# Exploring a minibinder's interface with an F420 reductase

The target is an NADPH-dependent F420 reductase from Micrococcales.

Target sequence: MKELPADLLYDKLVLDTSNYYPSRDGRIAELDSNAKTTSELVQDWLGEAHLVKALNNILARHIPLLARPTGAPDRSALPIASNGAQAKREASAMIDQLGFDTLDAGALGDSRRFESESAGYTRVYLADPSTPDDQVMTANPGPTSAHKINVALASGTRVTVAGRVF

Starting binder: MIKKIDVKRKDNKELKEIFMKILLYLIAFARYLMDEVPGITAEEAAKKVLELADELEKENASDEVDDSGMSIYFDENKPGELLIVKDN

A model of the two together, with the target as the first chain:
């Protein structure tokens, strides 16, 4: 993402779906020290883009399985984070079209709560949250309300990025 | 190298359904490749994402090309990390 010219994305809405994996991505000092979240670093690289962290915390195959029409009683929610209120409203509208409600999870710095290995990451969407680690990638999802996500985000103990092994 | 996928749309009647299908498939596929396919290189994954984008465009081809105002960017070294850009 460093190679993107910041002027190309000036004043545009940008959804950042990325995750940081040290074993795959190499170590990045600002992330390893917890000085910045992944999306704070991406925001620095993109300058004047209206960045929203979204869609990073759900398994790809769970997206079509959980998508529901607007107003469905079992509709799942996705957390979003941004430093801009209008950007969050626009992202919520796009995510609604994908079949999900949104939970406003705060600023880009608050997105740490749903980065990889956090309580708000992919396990929150499992039908059985106690699924063994080696079965998570094939596990079935269950409807996951905004309330359930908010509870997961509030209960999370921060794991330092330097402690991630994958 | 940053890669770009322009999302093209048909007329208003079908626009939301086709656009959402394309977007959902690309997100799901990129995440699947990087998270669930062991041993795949970033270069291999990037090629597969671009091939899927081409296939989806062919399947949804229209006599009219509407400017969707949407683009997907990714680093070919990290193809599962998509930026979804909405033009103003």
């Amino acid at each position: 993402m460093k190679e993107l010219p910041a002027d190309l994305l000036y004043d545009k809405l940008v959804l950042d779906t990325s995750n940081y994996y040290p074993s795959r991505d190499g170590r990045i000092a600002e992330l390893d020290s917890n000085a910045k979240t992944t999306s704070e670093l991406v925001q620095d690289w993109l300058g004047e883009a209206h960045l929203v962290k979204a869609l990073n915390n759900i398994l790809a195959r769970h997206i079509p399985l959980l998508a529901r029409p607007t107003g469905a009683p079992d509709r799942s929610a996705l957390p979003i984070a941004s430093n801009g209120a209008q950007a969050k409203r626009e992202a919520s509208a796009m995510i609604d079209q994908l079949g999900f409600d949104t939970l406003d999870a705060g600023a880009l710095g608050d997105s740490r709560r749903f980065e990889s290995e956090s309580a708000g990451y992919t396990r929150v969407y499992l039908a059985d949250p106690s699924t063994p680690d080696d079965q998570v990638m094939t596990a079935n999802p269950g409807p996951t309300s905004a309330h359930k996500i908010n509870v997961a985000l509030a209960s999370g103990t921060r794991v330092t990025v330097a402690g991630r092994v994958f | 190298m940053i890669k770009k996928i322009d999302v093209k749309r048909k007329d208003n009647k079908e626009l939301k359904e086709i656009f959402m299908k394309i977007l959902l498939y690309l997100i799901a596929f990129a995440r699947y490749l990087m998270d669930e396919v062991p041993g795949i290189t970033a270069e291999e994954a990037a090629k597969k994402v671009l091939e899927l984008a081409d296939e989806l465009e062919k399947e949804n081809a229209s006599d009219e090309v509407d400017d969707s105002g949407m683009s997907i960017y990714f680093d070919e070294n990290k193809p599962g990390e998509l930026l979804i850009v909405k033009d103003n």

All structures and binding effects described here are computed predictions; none has been measured.

## The loop and the first helix

What binding outcome is expected from the binder loop substitution P79F, relative to the starting design?

Result: Likely much improved, so this mutant becomes the running best. Proline makes no lasting contact, whereas phenylalanine settles among target residues including Y20, I28, L31, V42 and W45. Burying an aromatic ring in this largely hydrophobic patch probably explains the gain.

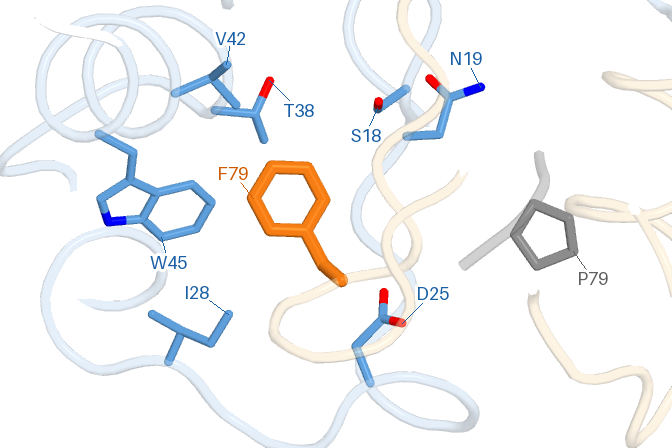
P79F near target I28, V42 and W45, with the old side chain gray, the new one orange and target residues blue. Throughout, dashed lines are the polar contacts of just the one model drawn; some don't hold up in repeat predictions, and the text doesn't count them.

Would I27P in the first helix, together with F79W, mature affinity?

Result: No, predicted affinity erodes sharply. I27 rests against target L98 and F79 occupies the hydrophobic patch, but the mutant cannot be placed reliably. Proline may break the helix, or tryptophan may be too large; the pairing hides which matters.

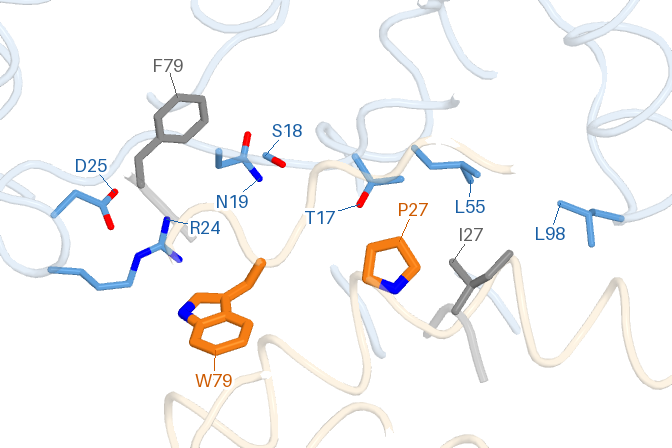
I27P and F79W overlaid on the earlier pose, near target N19, R24 and L98.

Is Y32R, in the first helix, affinity-enhancing, affinity-reducing or neutral?

Result: Strongly affinity-reducing, by prediction. Tyrosine only grazes target A60, yet arginine leaves no dependable binding arrangement. Repulsion from the neighboring target R61 is possible, though the contacts do not establish a cause.

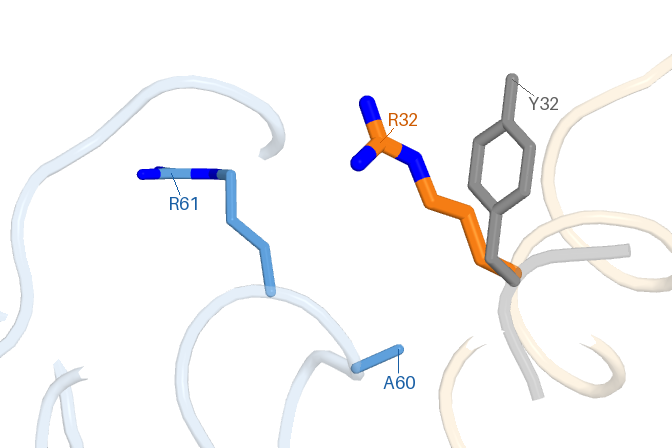
Y32R beside target A60 and R61.

## The second helix

How is K47E, in the second helix, expected to compare with the running best?

Result: Likely comparable, and it is not kept. Neither side chain maintains contact with the target, which probably explains why reversing the charge matters so little.

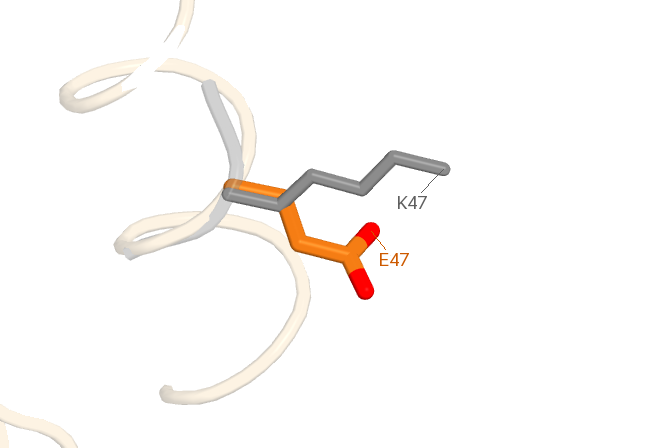
K47E, with no target residue close enough to draw.

## Loop, strands and helix face

Would F79K, combined with K86F in the third strand, mature affinity?

Result: No, predicted affinity falls steeply. K79 merely brushes target R24 and D25, abandoning the hydrophobic patch. F86 keeps the backbone hydrogen bond to target L13 and adds contacts with L15 and M94. Losing the ring at 79 is the likelier cause, though neither substitution is tested alone.

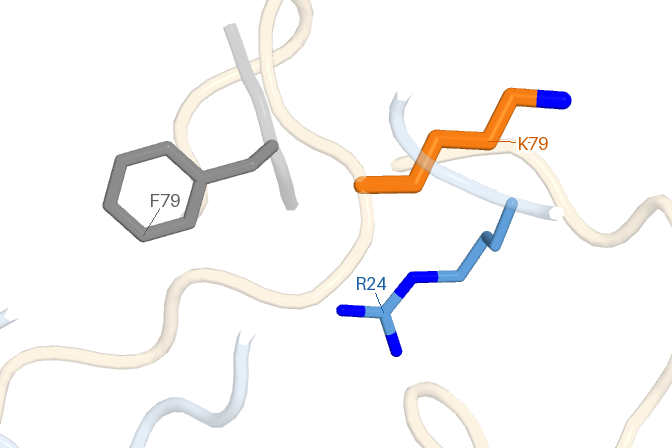
F79K near target R24, with the old binder overlaid on the new pose.

How would you classify A28Y with R31Q, both in the first helix?

Result: Predicted to be strongly affinity-reducing. A28 fits against target I63 and P64, while R31 hydrogen-bonds to the backbone of target L55, N56 and I58. The mutant has no trustworthy pose. Tyrosine may crowd a tight space, and the shorter glutamine may miss those bonds.

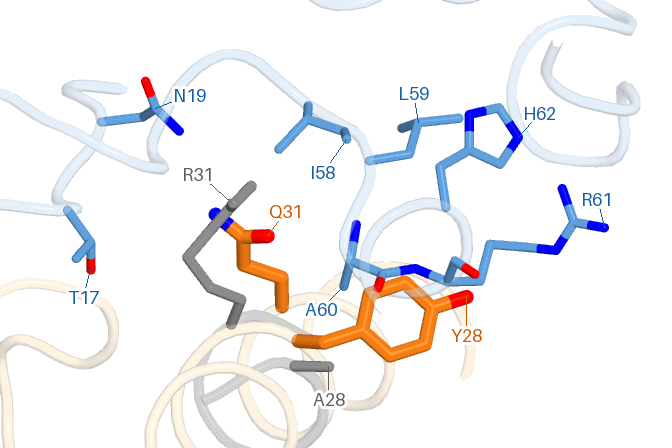
A28Y and R31Q overlaid on the earlier pose, near target T17, I58 and A60.

What is expected from Y73P in the second strand, together with K86Y?

Result: Likely impaired binding. Position 73 loses its contact with target L9, position 86 loses its backbone bond to target L13, and the binder shifts. Proline lacks a backbone NH and may disturb the sheet, but tyrosine could also contribute.

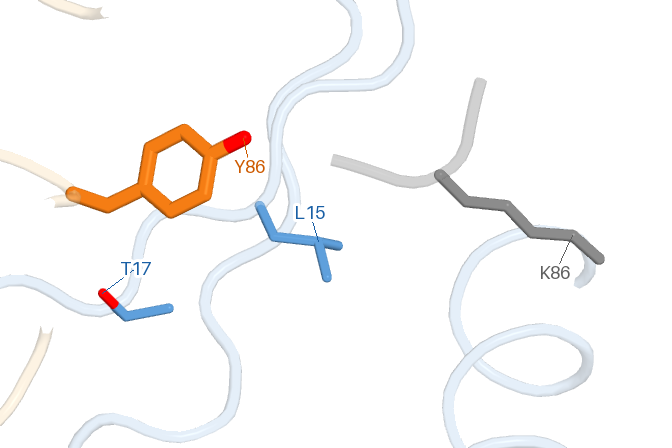
K86Y near target L15 and T17, with the old binder overlaid on the new pose.

Would M34E in the first helix, paired with F79N, mature affinity?

Result: No, a large loss is predicted. E34 retains a backbone hydrogen bond to target R24 and adds a salt bridge, but N79 only skims target R24, D25 and I28. As with lysine, a polar residue seems a poor replacement for the buried ring.

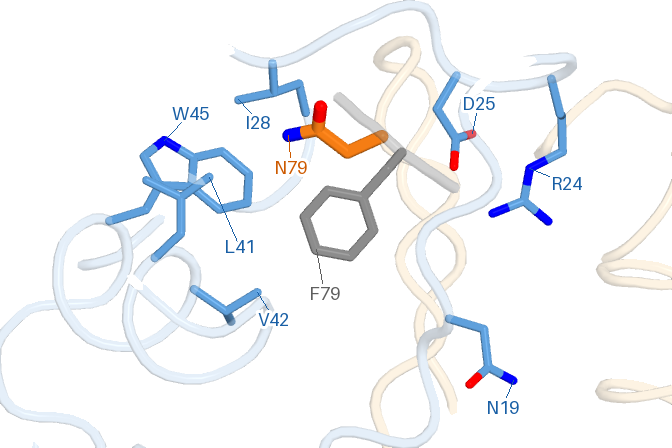
F79N among target R24, D25, I28 and V42.

## The second and third strands

Is D75I with N77G, both in the second strand, enhancing, reducing or neutral?

Result: Affinity-enhancing in the prediction, so both join P79F in the running best. D75 lightly touches target K2 and L4, and I75 lightly touches L4 and L9. N77 contacts target M1 and K2, whereas G77 just reaches W45. These faint contacts hardly explain the gain. Isoleucine may suit the strand and its leucine neighbors, or glycine may ease the adjoining loop.

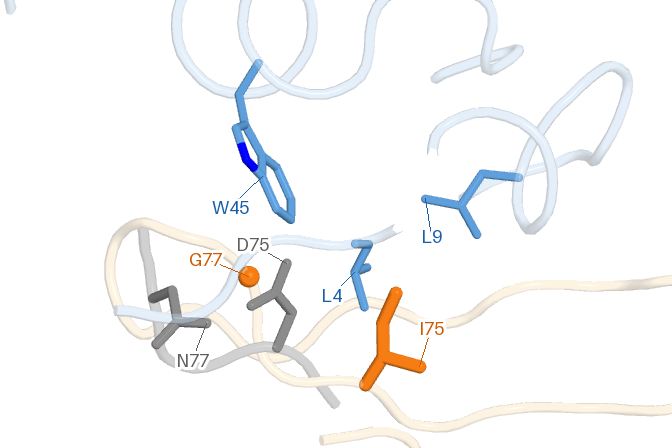
D75I and N77G near target L4, L9 and W45, with the old binder overlaid on the new pose.

How should L83K, in the third strand, compare with the running best?

Result: Binding is likely impaired. Leucine lies against target V14, D16 and V42. Lysine gains a salt bridge to D16 but loses V42, and binder K78 loses target W45. The new charge pair apparently cannot repay the lost hydrophobic packing.

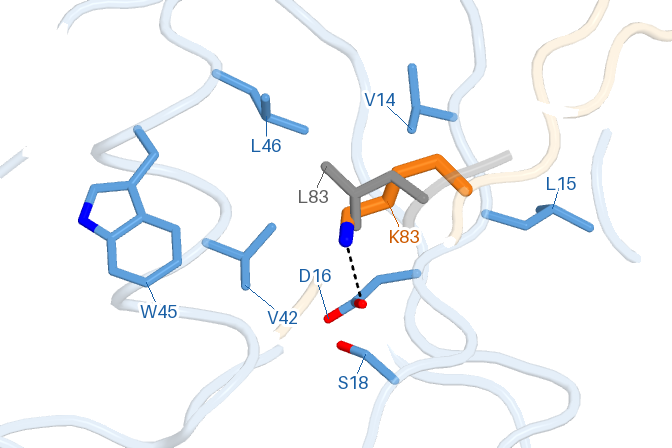
L83K among target V14, D16, V42 and W45.

## The first helix and the strand edge

Would Y32I mature affinity?

Result: No, predicted affinity stays flat, and the running best stands. Isoleucine sits more firmly against target A60, but binder D35 loses its salt bridge to target R24, and binder R31 its bond to target N56. These changes may cancel. Position 32 seems to tolerate this uncharged replacement far better than arginine.

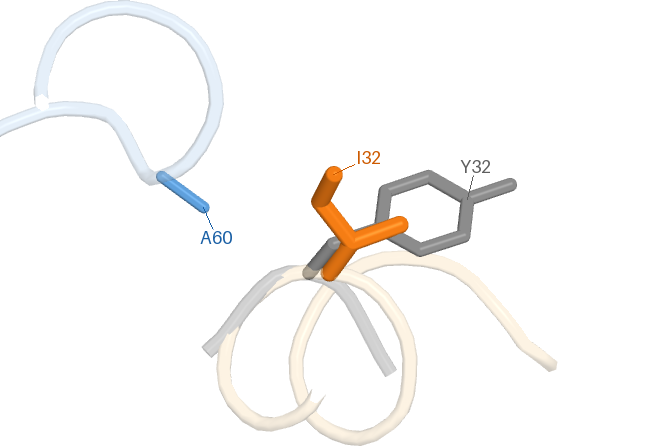
Y32I beside target A60.

How would you classify D35H, in the first helix, with K86E?

Result: Strongly affinity-reducing, as modelled. H35 still hydrogen-bonds to target Y21 but forfeits the salt bridge to R24. E86 trades its backbone bond with target L13 for a salt bridge to K12. Helix contacts with target P64 and L98 also disappear, suggesting a wider disturbance that either substitution could cause.

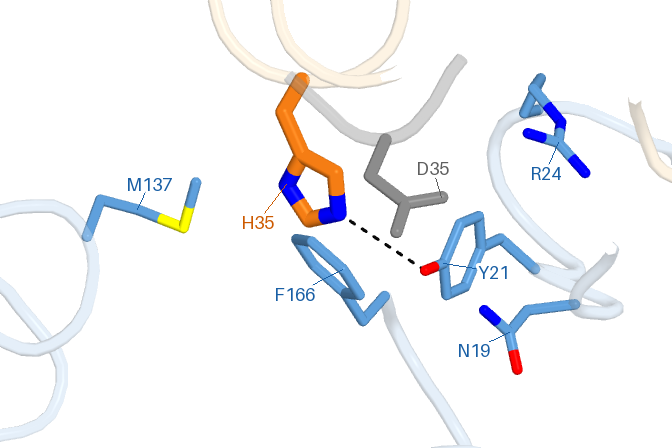
D35H near target Y21, R24 and M137.

What outcome is expected from E36Y, in the first helix, with L83I?

Result: Likely weaker binding than the running best. Y36 contacts target M137, just as glutamate does. I83 keeps target V14 but loses D16 and V42. The missing V42 contact echoes L83K and suggests that leucine's shape matters, although Y36 may share responsibility.

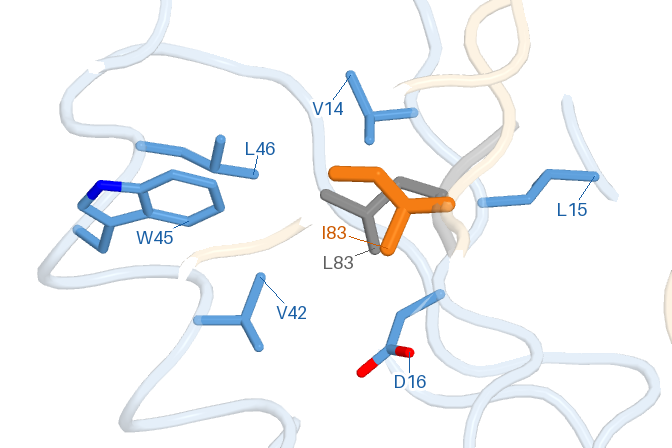
L83I near target V14, D16 and V42.

Would L24P with E36Q, both in the first helix, mature affinity?

Result: No, predicted affinity drops greatly, and no convincing complex emerges. L24 nestles among target I63, P64 and L98, while E36 touches M137. Proline probably removes that hydrophobic packing and distorts the helix. Glutamine is the milder change, but its effect is not isolated.

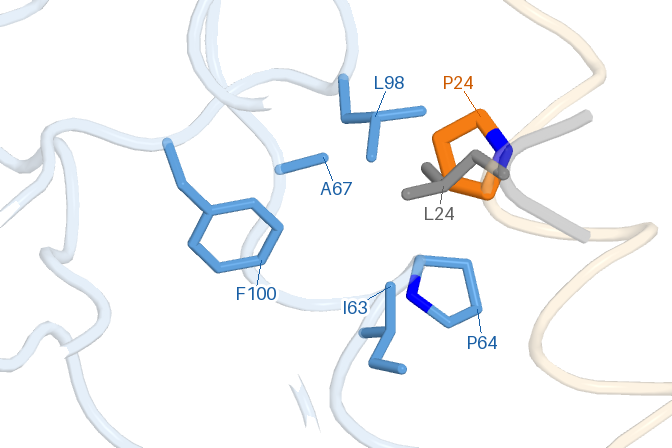
L24P near target I63, P64 and L98.

Is D35N with D87E, at the end of the third strand, enhancing, reducing or neutral?

Result: Predicted to be affinity-reducing. N35 loses the hydrogen bond to target Y21 and the salt bridge to R24. E87 still touches target K12, but without a salt bridge. Both substitutions look conservative, yet charge seems to matter at one site and reach at the other; their shares of the loss are unknown.

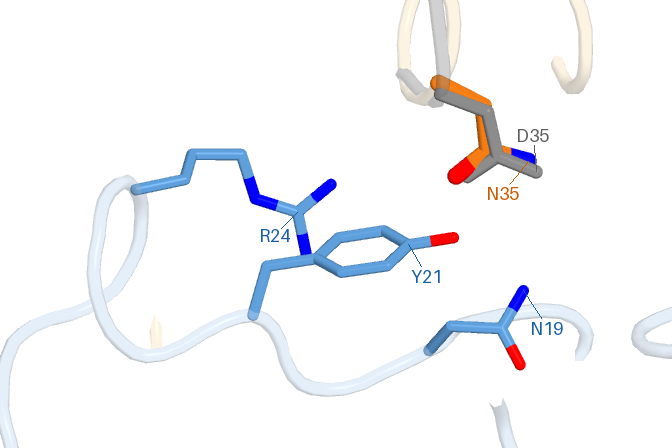
D35N near target N19, Y21 and R24.

What is expected from K16S in the first helix, with V85Y in the third strand?

Result: Likely impaired binding. Both residues at 16 scarcely reach target Q97, and both at 85 contact target L9, K12 and V14. The contacts explain little, though binder I84 loses target T17, hinting that the bulky tyrosine nudges the strand.

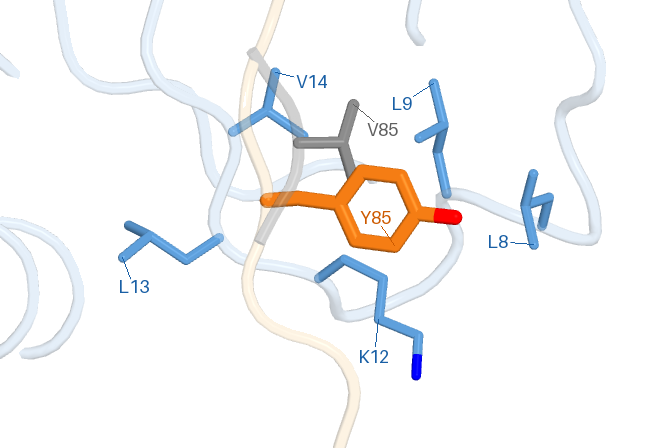
V85Y among target L9, K12 and V14.

Would E76Y, in the second strand, mature affinity?

Result: No, it is predicted to erode affinity. Glutamate forms a salt bridge with target K2, while tyrosine finds no stable partner. Binder K78 also loses target W45, and F79 loses target V42, so the charge pair may help position the loop.

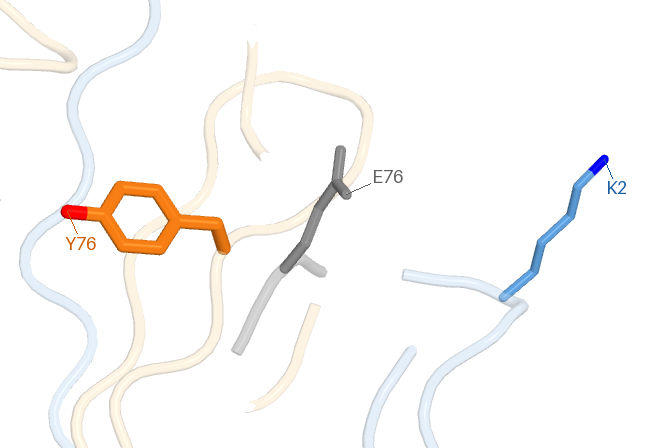
E76Y beside target K2.

## What this target wants

The best design carries P79F, D75I and N77G. It has a confidently modelled interface and is predicted to bind far better than the starting design.

Final binder: MIKKIDVKRKDNKELKEIFMKILLYLIAFARYLMDEVPGITAEEAAKKVLELADELEKENASDEVDDSGMSIYFIEGKFGELLIVKDN

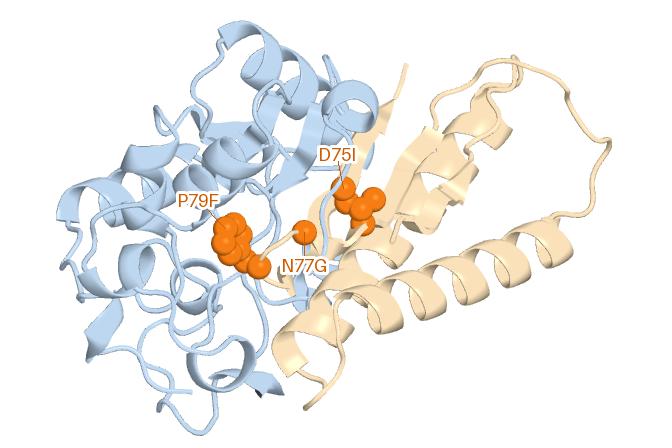
The final complex, with the target pale blue, the binder pale orange and side chains that differ from the start shown as orange spheres.

The predictions most clearly favor phenylalanine at binder position 79, which ends up against target I28, L41 and V42. They also favor I75 and G77 as a pair, leucine at 83 against target V14 and V42, and an acidic residue at 76 facing target K2.

Other preferences rest on contacts and paired substitutions, so they are less certain. The binder's third strand should keep its backbone bonds from 84 and 86 to target L15 and L13, with a compact valine at 85. Its first helix should offer hydrophobic residues at 24 and 27 toward target L98, a small residue at 28 toward I63 and P64, and arginine at 31 for the target's loop backbone. Aspartates at 35 and 87 suit target R24 and K12.

The predictions argue against proline in the contacting helix or strands, polar residues at 79, arginine at 32, and new salt bridges that cost hydrophobic packing or strand pairing.